Client: The target is a DUF6950 domain-containing protein from Hyphomicrobiales, possibly just one domain of it: MRIKGWERELRLVVEKHIALPSAYGISDCYIIADDAVEAVTGKRMFTGARGYRTAAGAAKKLRKRGFLTVADAFAARFAEIPAMMAQRGDIGVIHQPNGDVTGGVFTGLGFFTRDGDRAVFLPCTDVARAFRVD

My starting antibody Fv, numbered sequentially along each chain, is: VH: EVQLQQSGTVLARPGASVKMSCEASGYDFTGYSAHWVKQRPGQGLEWIGAINLDLGSTSYIQKFKGKAKLTAVTSTTSVYMELSSLTNEDSAVYYCTLIDKEDFEQYWGQGTLVTVSA VL: EIVLTQSPVTLSVTPGDSVSLSCRASRDVLKFLHWFQQTSHESPRLLIKYASELVSGIPSRFSGSGSGTDFTLSINSVETEDFGMYFCQQLLGSEVTFGGGTKLEIK

The two are predicted to dock like this:
Amino acid sequence: MRIKGWERELRLVVEKHIALPSAYGISDCYIIADDAVEAVTGKRMFTGARGYRTAAGAAKKLRKRGFLTVADAFAARFAEIPAMMAQRGDIGVIHQPNGDVTGGVFTGLGFFTRDGDRAVFLPCTDVARAFRVD
Amino acid sequence: EVQLQQSGTVLARPGASVKMSCEASGYDFTGYSAHWVKQRPGQGLEWIGAINLDLGSTSYIQKFKGKAKLTAVTSTTSVYMELSSLTNEDSAVYYCTLIDKEDFEQYWGQGTLVTVSA
Amino acid sequence: EIVLTQSPVTLSVTPGDSVSLSCRASRDVLKFLHWFQQTSHESPRLLIKYASELVSGIPSRFSGSGSGTDFTLSINSVETEDFGMYFCQQLLGSEVTFGGGTKLEIK
């Protein structure tokens, strides 16, 4: 269930990541989604999934749990829903043309994620898979 | 239970635009997605597009991109569709429907008949 | 785009018969497949949601089954009020799609 005041907490997560550079373990597609989950529910998705500083370290954390992409991690934690039925605070993934799977969170300003060095708001219609955060 | 009331019959000329409305009775308007569906006489159901009432995002089938425009006003619990550049092919009944994001119950309006003739 | 193919196109039966209508999806829609009835000149009526969940107020002679790509709507002992059009709808994709419909008519 969502915690009291989660809307404000989610706004703070967005503001935090806008101010941060893209960096594995600090502000990346997993950390943005995990911070959003914590803002909405009061708890992080998985114990011990942070503490990496590189792409290889991030991938290793996923593989230890049997996941190939962040989408697998989200699906293991939350029920998948139709993307057009998402609400603020739900999380999802975009499938990039190069095959990359990029995680983020639905907000009133769009789907919040990282694109290169920037945090960005993408059209919610770009989201390939969505997951109900509760 | 949600009740949907759609605006009345439209008689329009080719090339014109029409804006039709769908007013919902209810209290958790943003807990729904709003969808519009076209049905020509004797034909099946054709989805036009949807507006997410929490996120404000819109989605359209390719055929209706640039043709249909969906908007919503939360304070009046109303959804609108504007169709532009009307042709005879646009003569149909247009349904609005609200789909509950949690349990996927679907509520349908009575339909709005649009007739396009010269 | 997820294409829904309904069969048969037309089904002619006598009241009291039991029938099954098929809907096949071009790819996995999980259980986000819904069934509608449309009798002449009225709005479609939701019968079944989530492939198999009977909507409140719908007679128990209606039932749904299936998952993934192959779905069935069953009507046990058709009544005269049941004749009309039946549509399936998928809600999983980025675009909602409807099947072409099955006409249930009196023999």

What does the site look like?

Consultant: It centres on a target loop running from E80 to R88, with F106, C124, T125, V127 and R132 nearby. Heavy CDR-H2 meets the R88 end, while CDR-H3 and the light chain gather around target P82, M84 and M85. All structures and binding changes here are computed, not measured. Each step is compared with the parent, the best design so far.

Client: Does heavy T58F make the binder stick better?

Consultant: No, predicted binding stays roughly where it was. This CDR-H2 position only grazes target T125, as threonine or phenylalanine, so the ring seems to find little to rest on. The parent stays.

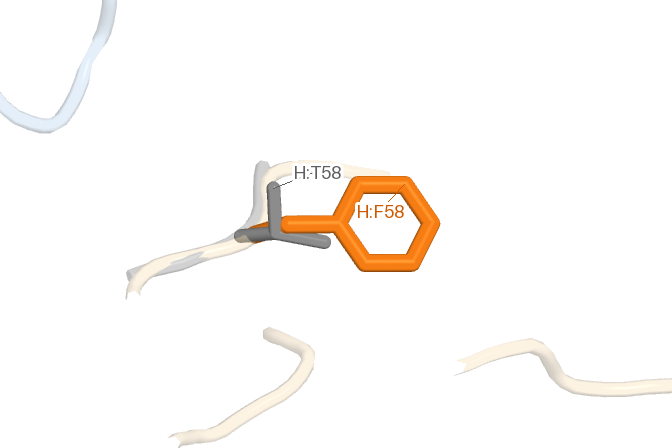
Heavy T58F, with the old side chain gray and the new one orange; target residues, blue in these close-ups, are too distant to be drawn here. Only one of the repeated predictions is pictured each time, with dashes for its possible hydrogen bonds; the text follows the consensus of the predictions, so the two can differ.

Client: Does heavy N52K with heavy S57R represent an improvement?

Consultant: No, a large predicted regression, with no reliable placement of the binder. In the parent's CDR-H2, N52 hydrogen-bonds to the backbone of target M84 and A86, and S57 skims target C124. Long, charged side chains may not fit where a compact amide reaches the backbone, but either edit could be responsible.

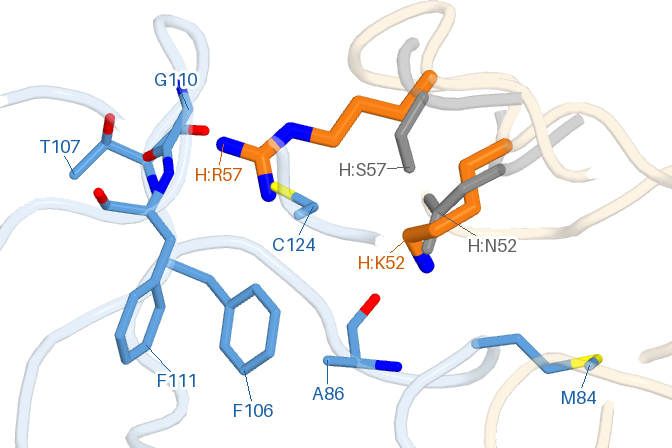
Heavy N52K and S57R laid onto the parent's pose, near target M84, A86, F106 and C124.

Client: Do heavy S33D and light F32Y raise, lower or preserve binding?

Consultant: They lower it sharply in the prediction, again leaving the pose uncertain. Heavy S33 in CDR-H1 sits at the edge of target M84 and M85, and light F32 in CDR-L1 rests on target P82. A carboxylate beside methionines is plausibly costly, though the tyrosine hydroxyl can't be cleared.

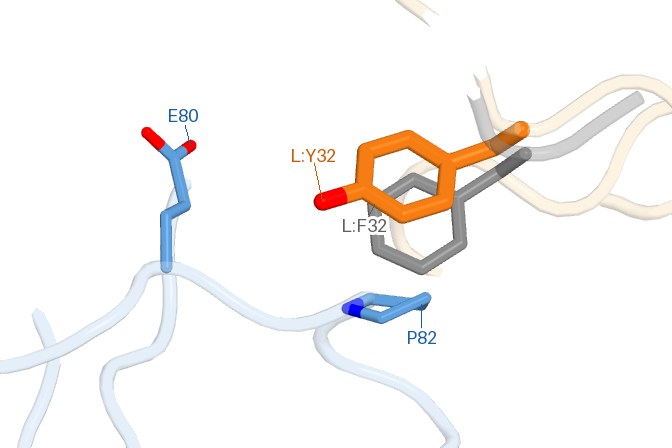
Light F32Y laid onto the parent's pose, beside target E80 and P82.

Client: Do heavy T58I and light S94N help it stick?

Consultant: Yes, they improve predicted binding. Light S94 in CDR-L3 hardly reaches target M84, whereas asparagine hydrogen-bonds to the backbone of target T125 and V127 and packs against T125. Heavy W47 and light L91 also close on target M84, and light F32 on target I81. Heavy I58 still only grazes target T125, so the longer amide is the likelier cause, though it isn't isolated. Both edits enter the parent.

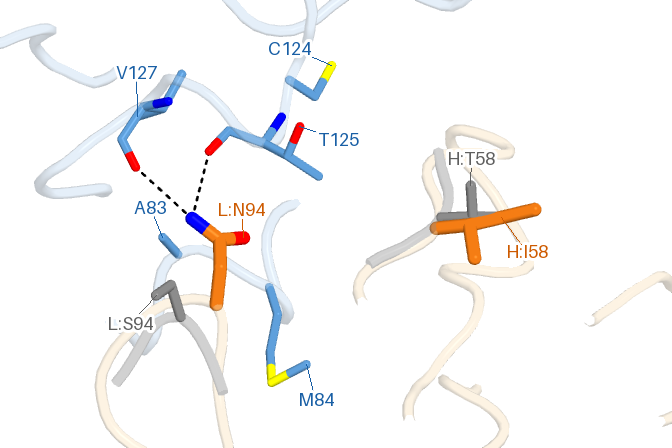
Light S94N and heavy T58I, with target M84, T125 and V127.

Client: Is heavy E102K an improvement?

Consultant: Yes, a predicted improvement, and it is carried forward. In CDR-H3, E102 forms a salt bridge with target R132, while lysine scarcely touches that arginine. The contacts don't explain the gain, but evidently this salt bridge is dispensable.

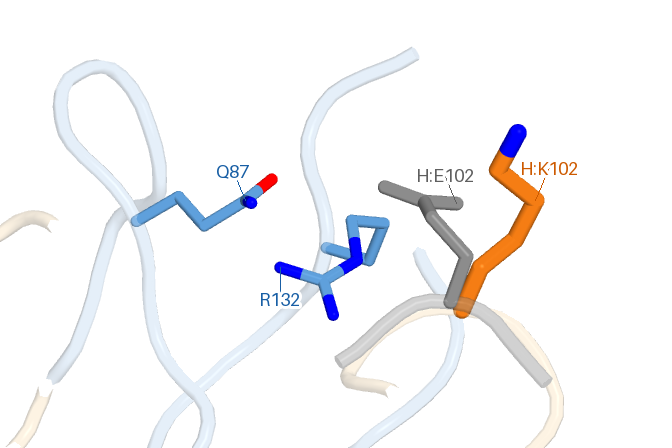
Heavy E102K, near target Q87 and R132.

Client: What do heavy D100K and light L30I do to binding?

Consultant: They preserve it, by prediction. Heavy position 100 in CDR-H3 just brushes target M85 with either charge. Light L30 in CDR-L1 packs against target E80, and isoleucine mostly gives that up. Both positions look peripheral, and the parent is unchanged.

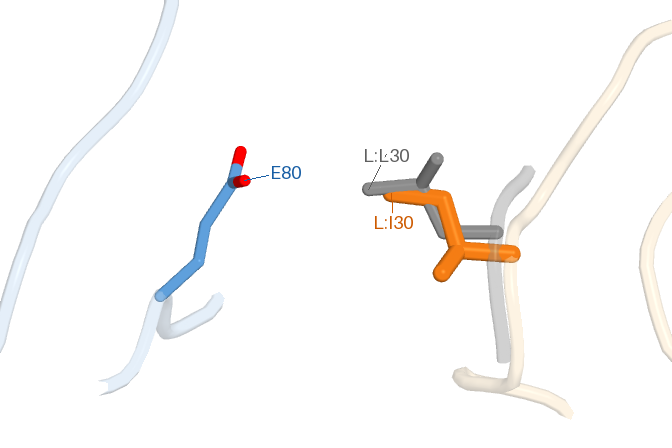
Light L30I, beside target E80.

Client: Does heavy F104I make it stick better?

Consultant: No, modelled binding holds about level. The CDR-H3 ring lies against target P82 and M85, and the smaller isoleucine hardly reaches either. That packing apparently adds little, and the parent keeps F104.

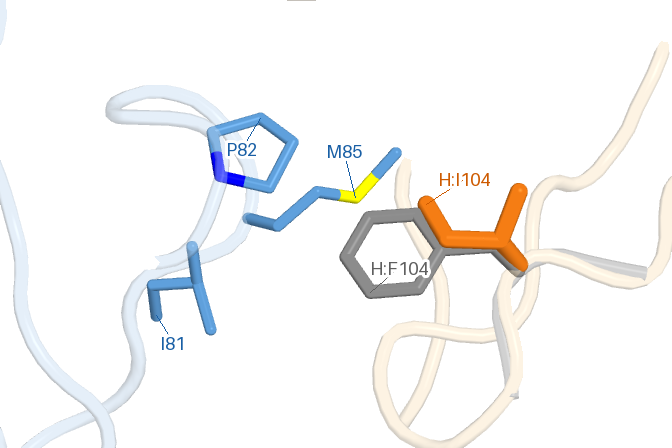
Heavy F104I, with target I81, P82 and M85.

Client: Does heavy F104M with light F32S represent an improvement?

Consultant: No, predicted binding is neither better nor worse. Flexible methionine keeps the ring's contacts with target P82 and M85. Serine loses light F32's packing on target I81 and P82, retaining only a faint touch on the proline. Neither aromatic ring seems essential, but neither edit is kept.

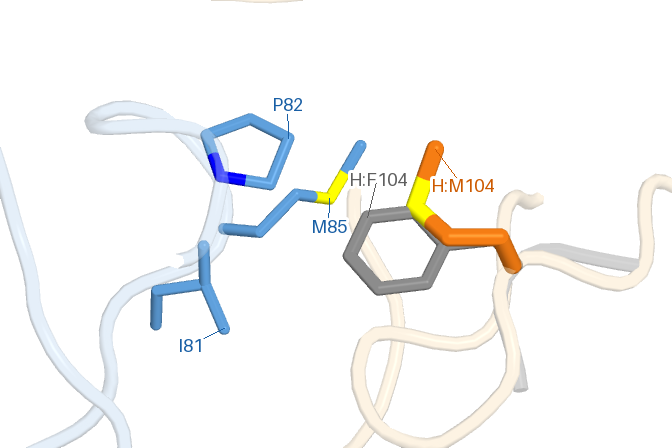
Heavy F104M, with target I81, P82 and M85.

Client: Do light L91V and light N94L raise, lower or preserve binding?

Consultant: They lower predicted binding. In CDR-L3, valine still meets target P82 and M84, as L91 does. Leucine at 94 packs against target A83, M84 and T125, but its side chain cannot make asparagine's hydrogen bonds to the T125 and V127 backbone. I infer that the greasy contact is a poor trade, though the shorter valine may contribute.

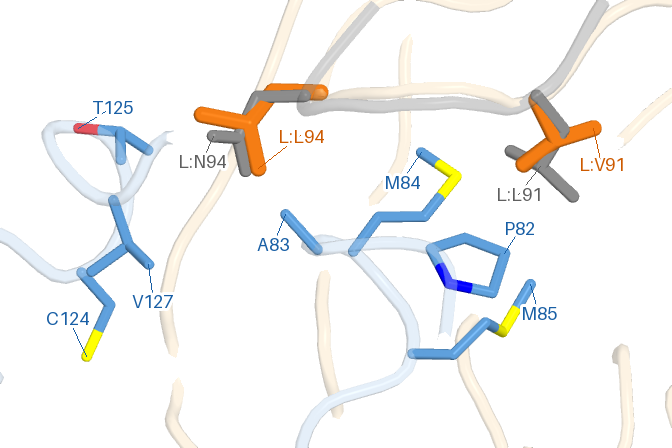
Light N94L and L91V, with target P82, A83, M84, T125 and V127.

Client: Do light L92V and light G93I tighten binding?

Consultant: No, they make predicted binding worse. In the parent, this CDR-L3 stretch hydrogen-bonds backbone to backbone, L92 with target A83 and G93 with target M84. That pairing disappears, leaving only glancing contact. Glycine allows conformations and close approaches that branched residues resist, which may be why, although the edits aren't separated.

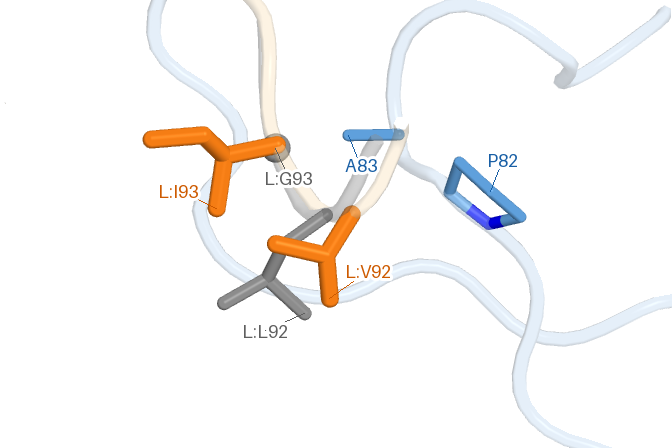
Light G93I and L92V, beside target P82 and A83.

Client: Is heavy G31F with heavy L55Q an improvement?

Consultant: No, a large regression in the prediction. Position 31 in CDR-H1 skims target Q87 either way. L55 in CDR-H2 nestles among target A86, Q87, R88, F106 and C124. Glutamine gains a hydrogen bond to the A86 backbone but packs only against C124. Losing that nonpolar fit is the probable cost, though the bulky F31 may share the blame.

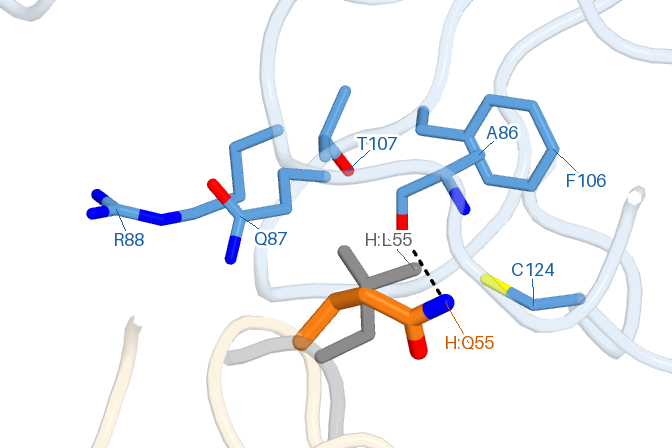
Heavy L55Q, among target A86, Q87, R88, F106 and C124.

Client: Where do light L91M and light L92F leave binding?

Consultant: About where it was, by prediction, so the parent stands. Methionine keeps L91's contacts with target P82 and M84 and adds M85, while light Y50 replaces heavy F104 against target P82. F92 has no lasting contact, losing the backbone bond to target A83. That bond seems expendable, at least with this extra packing, which points more toward G93I in the earlier pair.

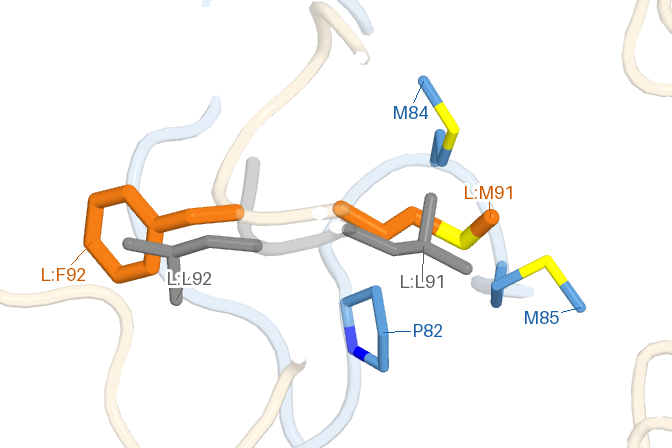
Light L91M and L92F, with target P82, M84 and M85.

Client: Do heavy G31E and heavy K101L make it stick better?

Consultant: Yes, they improve predicted binding, and both join the parent. E31 has no steady contact, where glycine brushed target Q87. In CDR-H3, L101 keeps lysine's packing on target M85 and Q87 and its backbone hydrogen bond to target R132, and heavy K102 now leans on Q87. Leucine may suit a spot between methionine and arginine better than a positive charge does, but the contacts change little and neither edit is isolated.

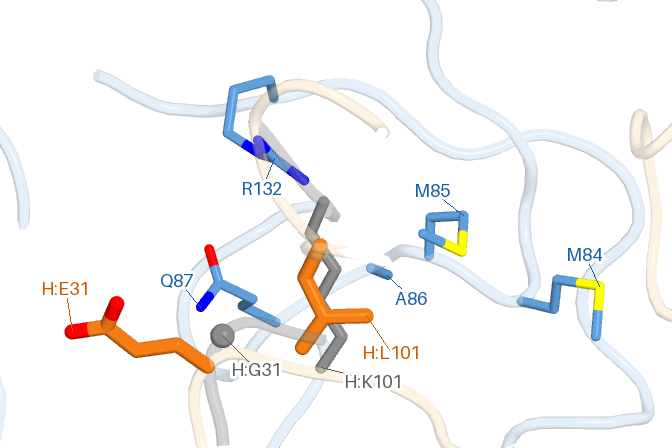
Heavy K101L and G31E, with target M85, Q87 and R132.

Client: Does heavy N52D with heavy L55E represent an improvement?

Consultant: No, a large predicted regression, with no trustworthy pose. Aspartate lacks the amide group that lets N52 donate hydrogen bonds to the target backbone around M84 and A86. Glutamate puts a charge into leucine's niche by target F106. Either could hurt, and target R88 nearby apparently doesn't compensate for the added acids.

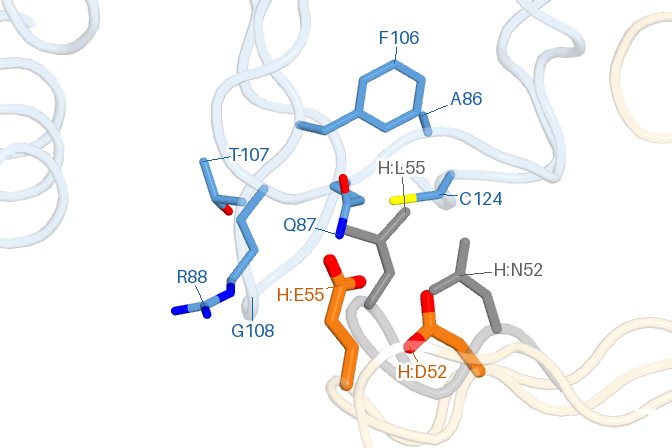
Heavy L55E and N52D laid onto the parent's pose, near target A86, Q87, R88 and F106.

Client: Do heavy L55E and light G93A raise, lower or preserve binding?

Consultant: They lower predicted binding. Of leucine's contacts, E55 keeps only target C124. Light A93 loses glycine's backbone bond to target M84, light L92 loses its bond to target A83, and heavy H35 comes off M84. Even a methyl group may disturb CDR-L3, though the damage can't be apportioned. Since a pose survives here with L55E, N52D probably contributed to the previous step's larger drop.

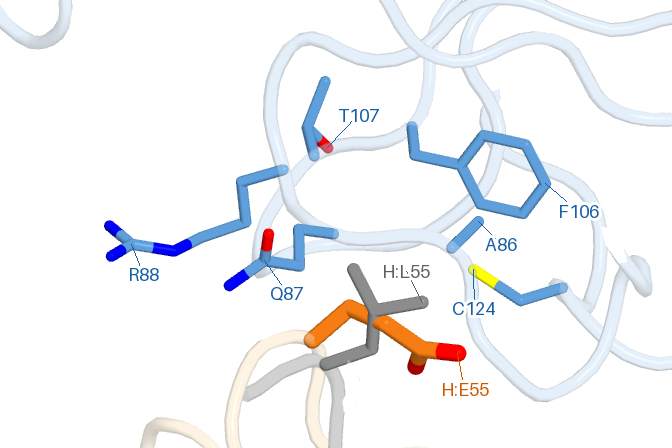
Heavy L55E, among target A86, Q87, R88, F106 and C124.

Client: Do heavy S33D and heavy I58L help it stick?

Consultant: No, predicted binding is much worse, and the pose shifts. Position 33 moves from the edge of target M85 to the edge of target R53, and L58 loses isoleucine's light touch on target T125. Heavy H35, L55 and I99 come away from target M84, Q87 and M85, respectively. Both variants carrying S33D fall steeply, which suggests that charge is unwelcome beside the methionines, though it never appears alone.

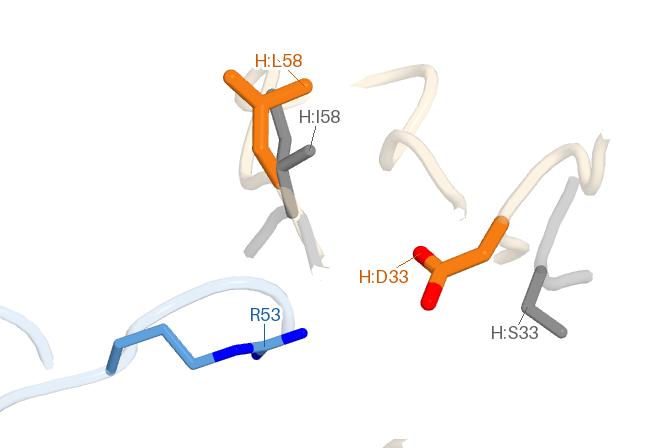
Heavy S33D and I58L, with the parent laid onto the new pose, near target R53.

Client: Is heavy D54Y with heavy I99V an improvement?

Consultant: No, a predicted regression. In CDR-H2, tyrosine still packs against target Q87 and R88, but gives up aspartate's salt bridge with R88 and hydrogen bond to its backbone. In CDR-H3, V99 keeps isoleucine's contact with target M85, while heavy H35 loses target M84. The missing polar anchor is the likelier cause, although the smaller valine may loosen the packing.

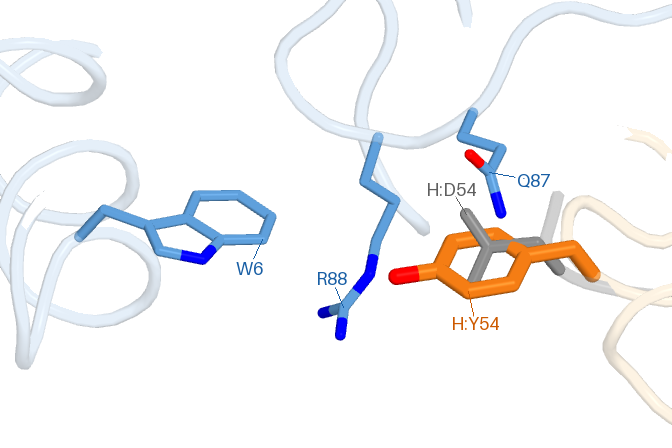
Heavy D54Y, with target W6, Q87 and R88.

Client: Which design comes out best overall?

Consultant: The one carrying heavy G31E, T58I, K101L and E102K with light S94N. It is predicted to bind far better than the start, with a confidently modelled interface: VH: EVQLQQSGTVLARPGASVKMSCEASGYDFTEYSAHWVKQRPGQGLEWIGAINLDLGSISYIQKFKGKAKLTAVTSTTSVYMELSSLTNEDSAVYYCTLIDLKDFEQYWGQGTLVTVSA VL: EIVLTQSPVTLSVTPGDSVSLSCRASRDVLKFLHWFQQTSHESPRLLIKYASELVSGIPSRFSGSGSGTDFTLSINSVETEDFGMYFCQQLLGNEVTFGGGTKLEIK

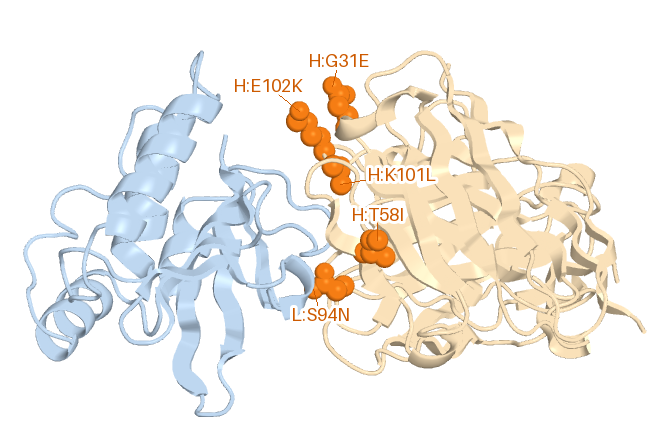
The whole final complex, with the target pale blue, the binder pale orange and the side chains that differ from the start as orange spheres.

Client: So what does this target want from a binder?

Consultant: The predictions favor nonpolar packing around its methionines, combined with hydrogen bonds to its exposed backbone. Heavy H35 and W47 and light L91 and V96 surround target M84, while heavy I99 and L101 and light L91 cover target M85. Heavy 55 favors leucine in the niche by target F106. Asparagines suit heavy 52, against the target M84 and A86 backbone, and light 94, against the target T125 and V127 backbone. Glycine at light 93 allows close backbone pairing, and aspartate at heavy 54 complements target R88.

Heavy 102 does better as lysine than as glutamate, despite the lost salt bridge. Heavy 100 and 104 and light 30 look tolerant.

The predictions argue against a charge at heavy 52, aspartate at heavy 33, polar residues at heavy 55, a side chain at light 93, and trading the polar groups at heavy 54 or light 94 for bulk. Those warnings come from paired edits, so each remains an inference.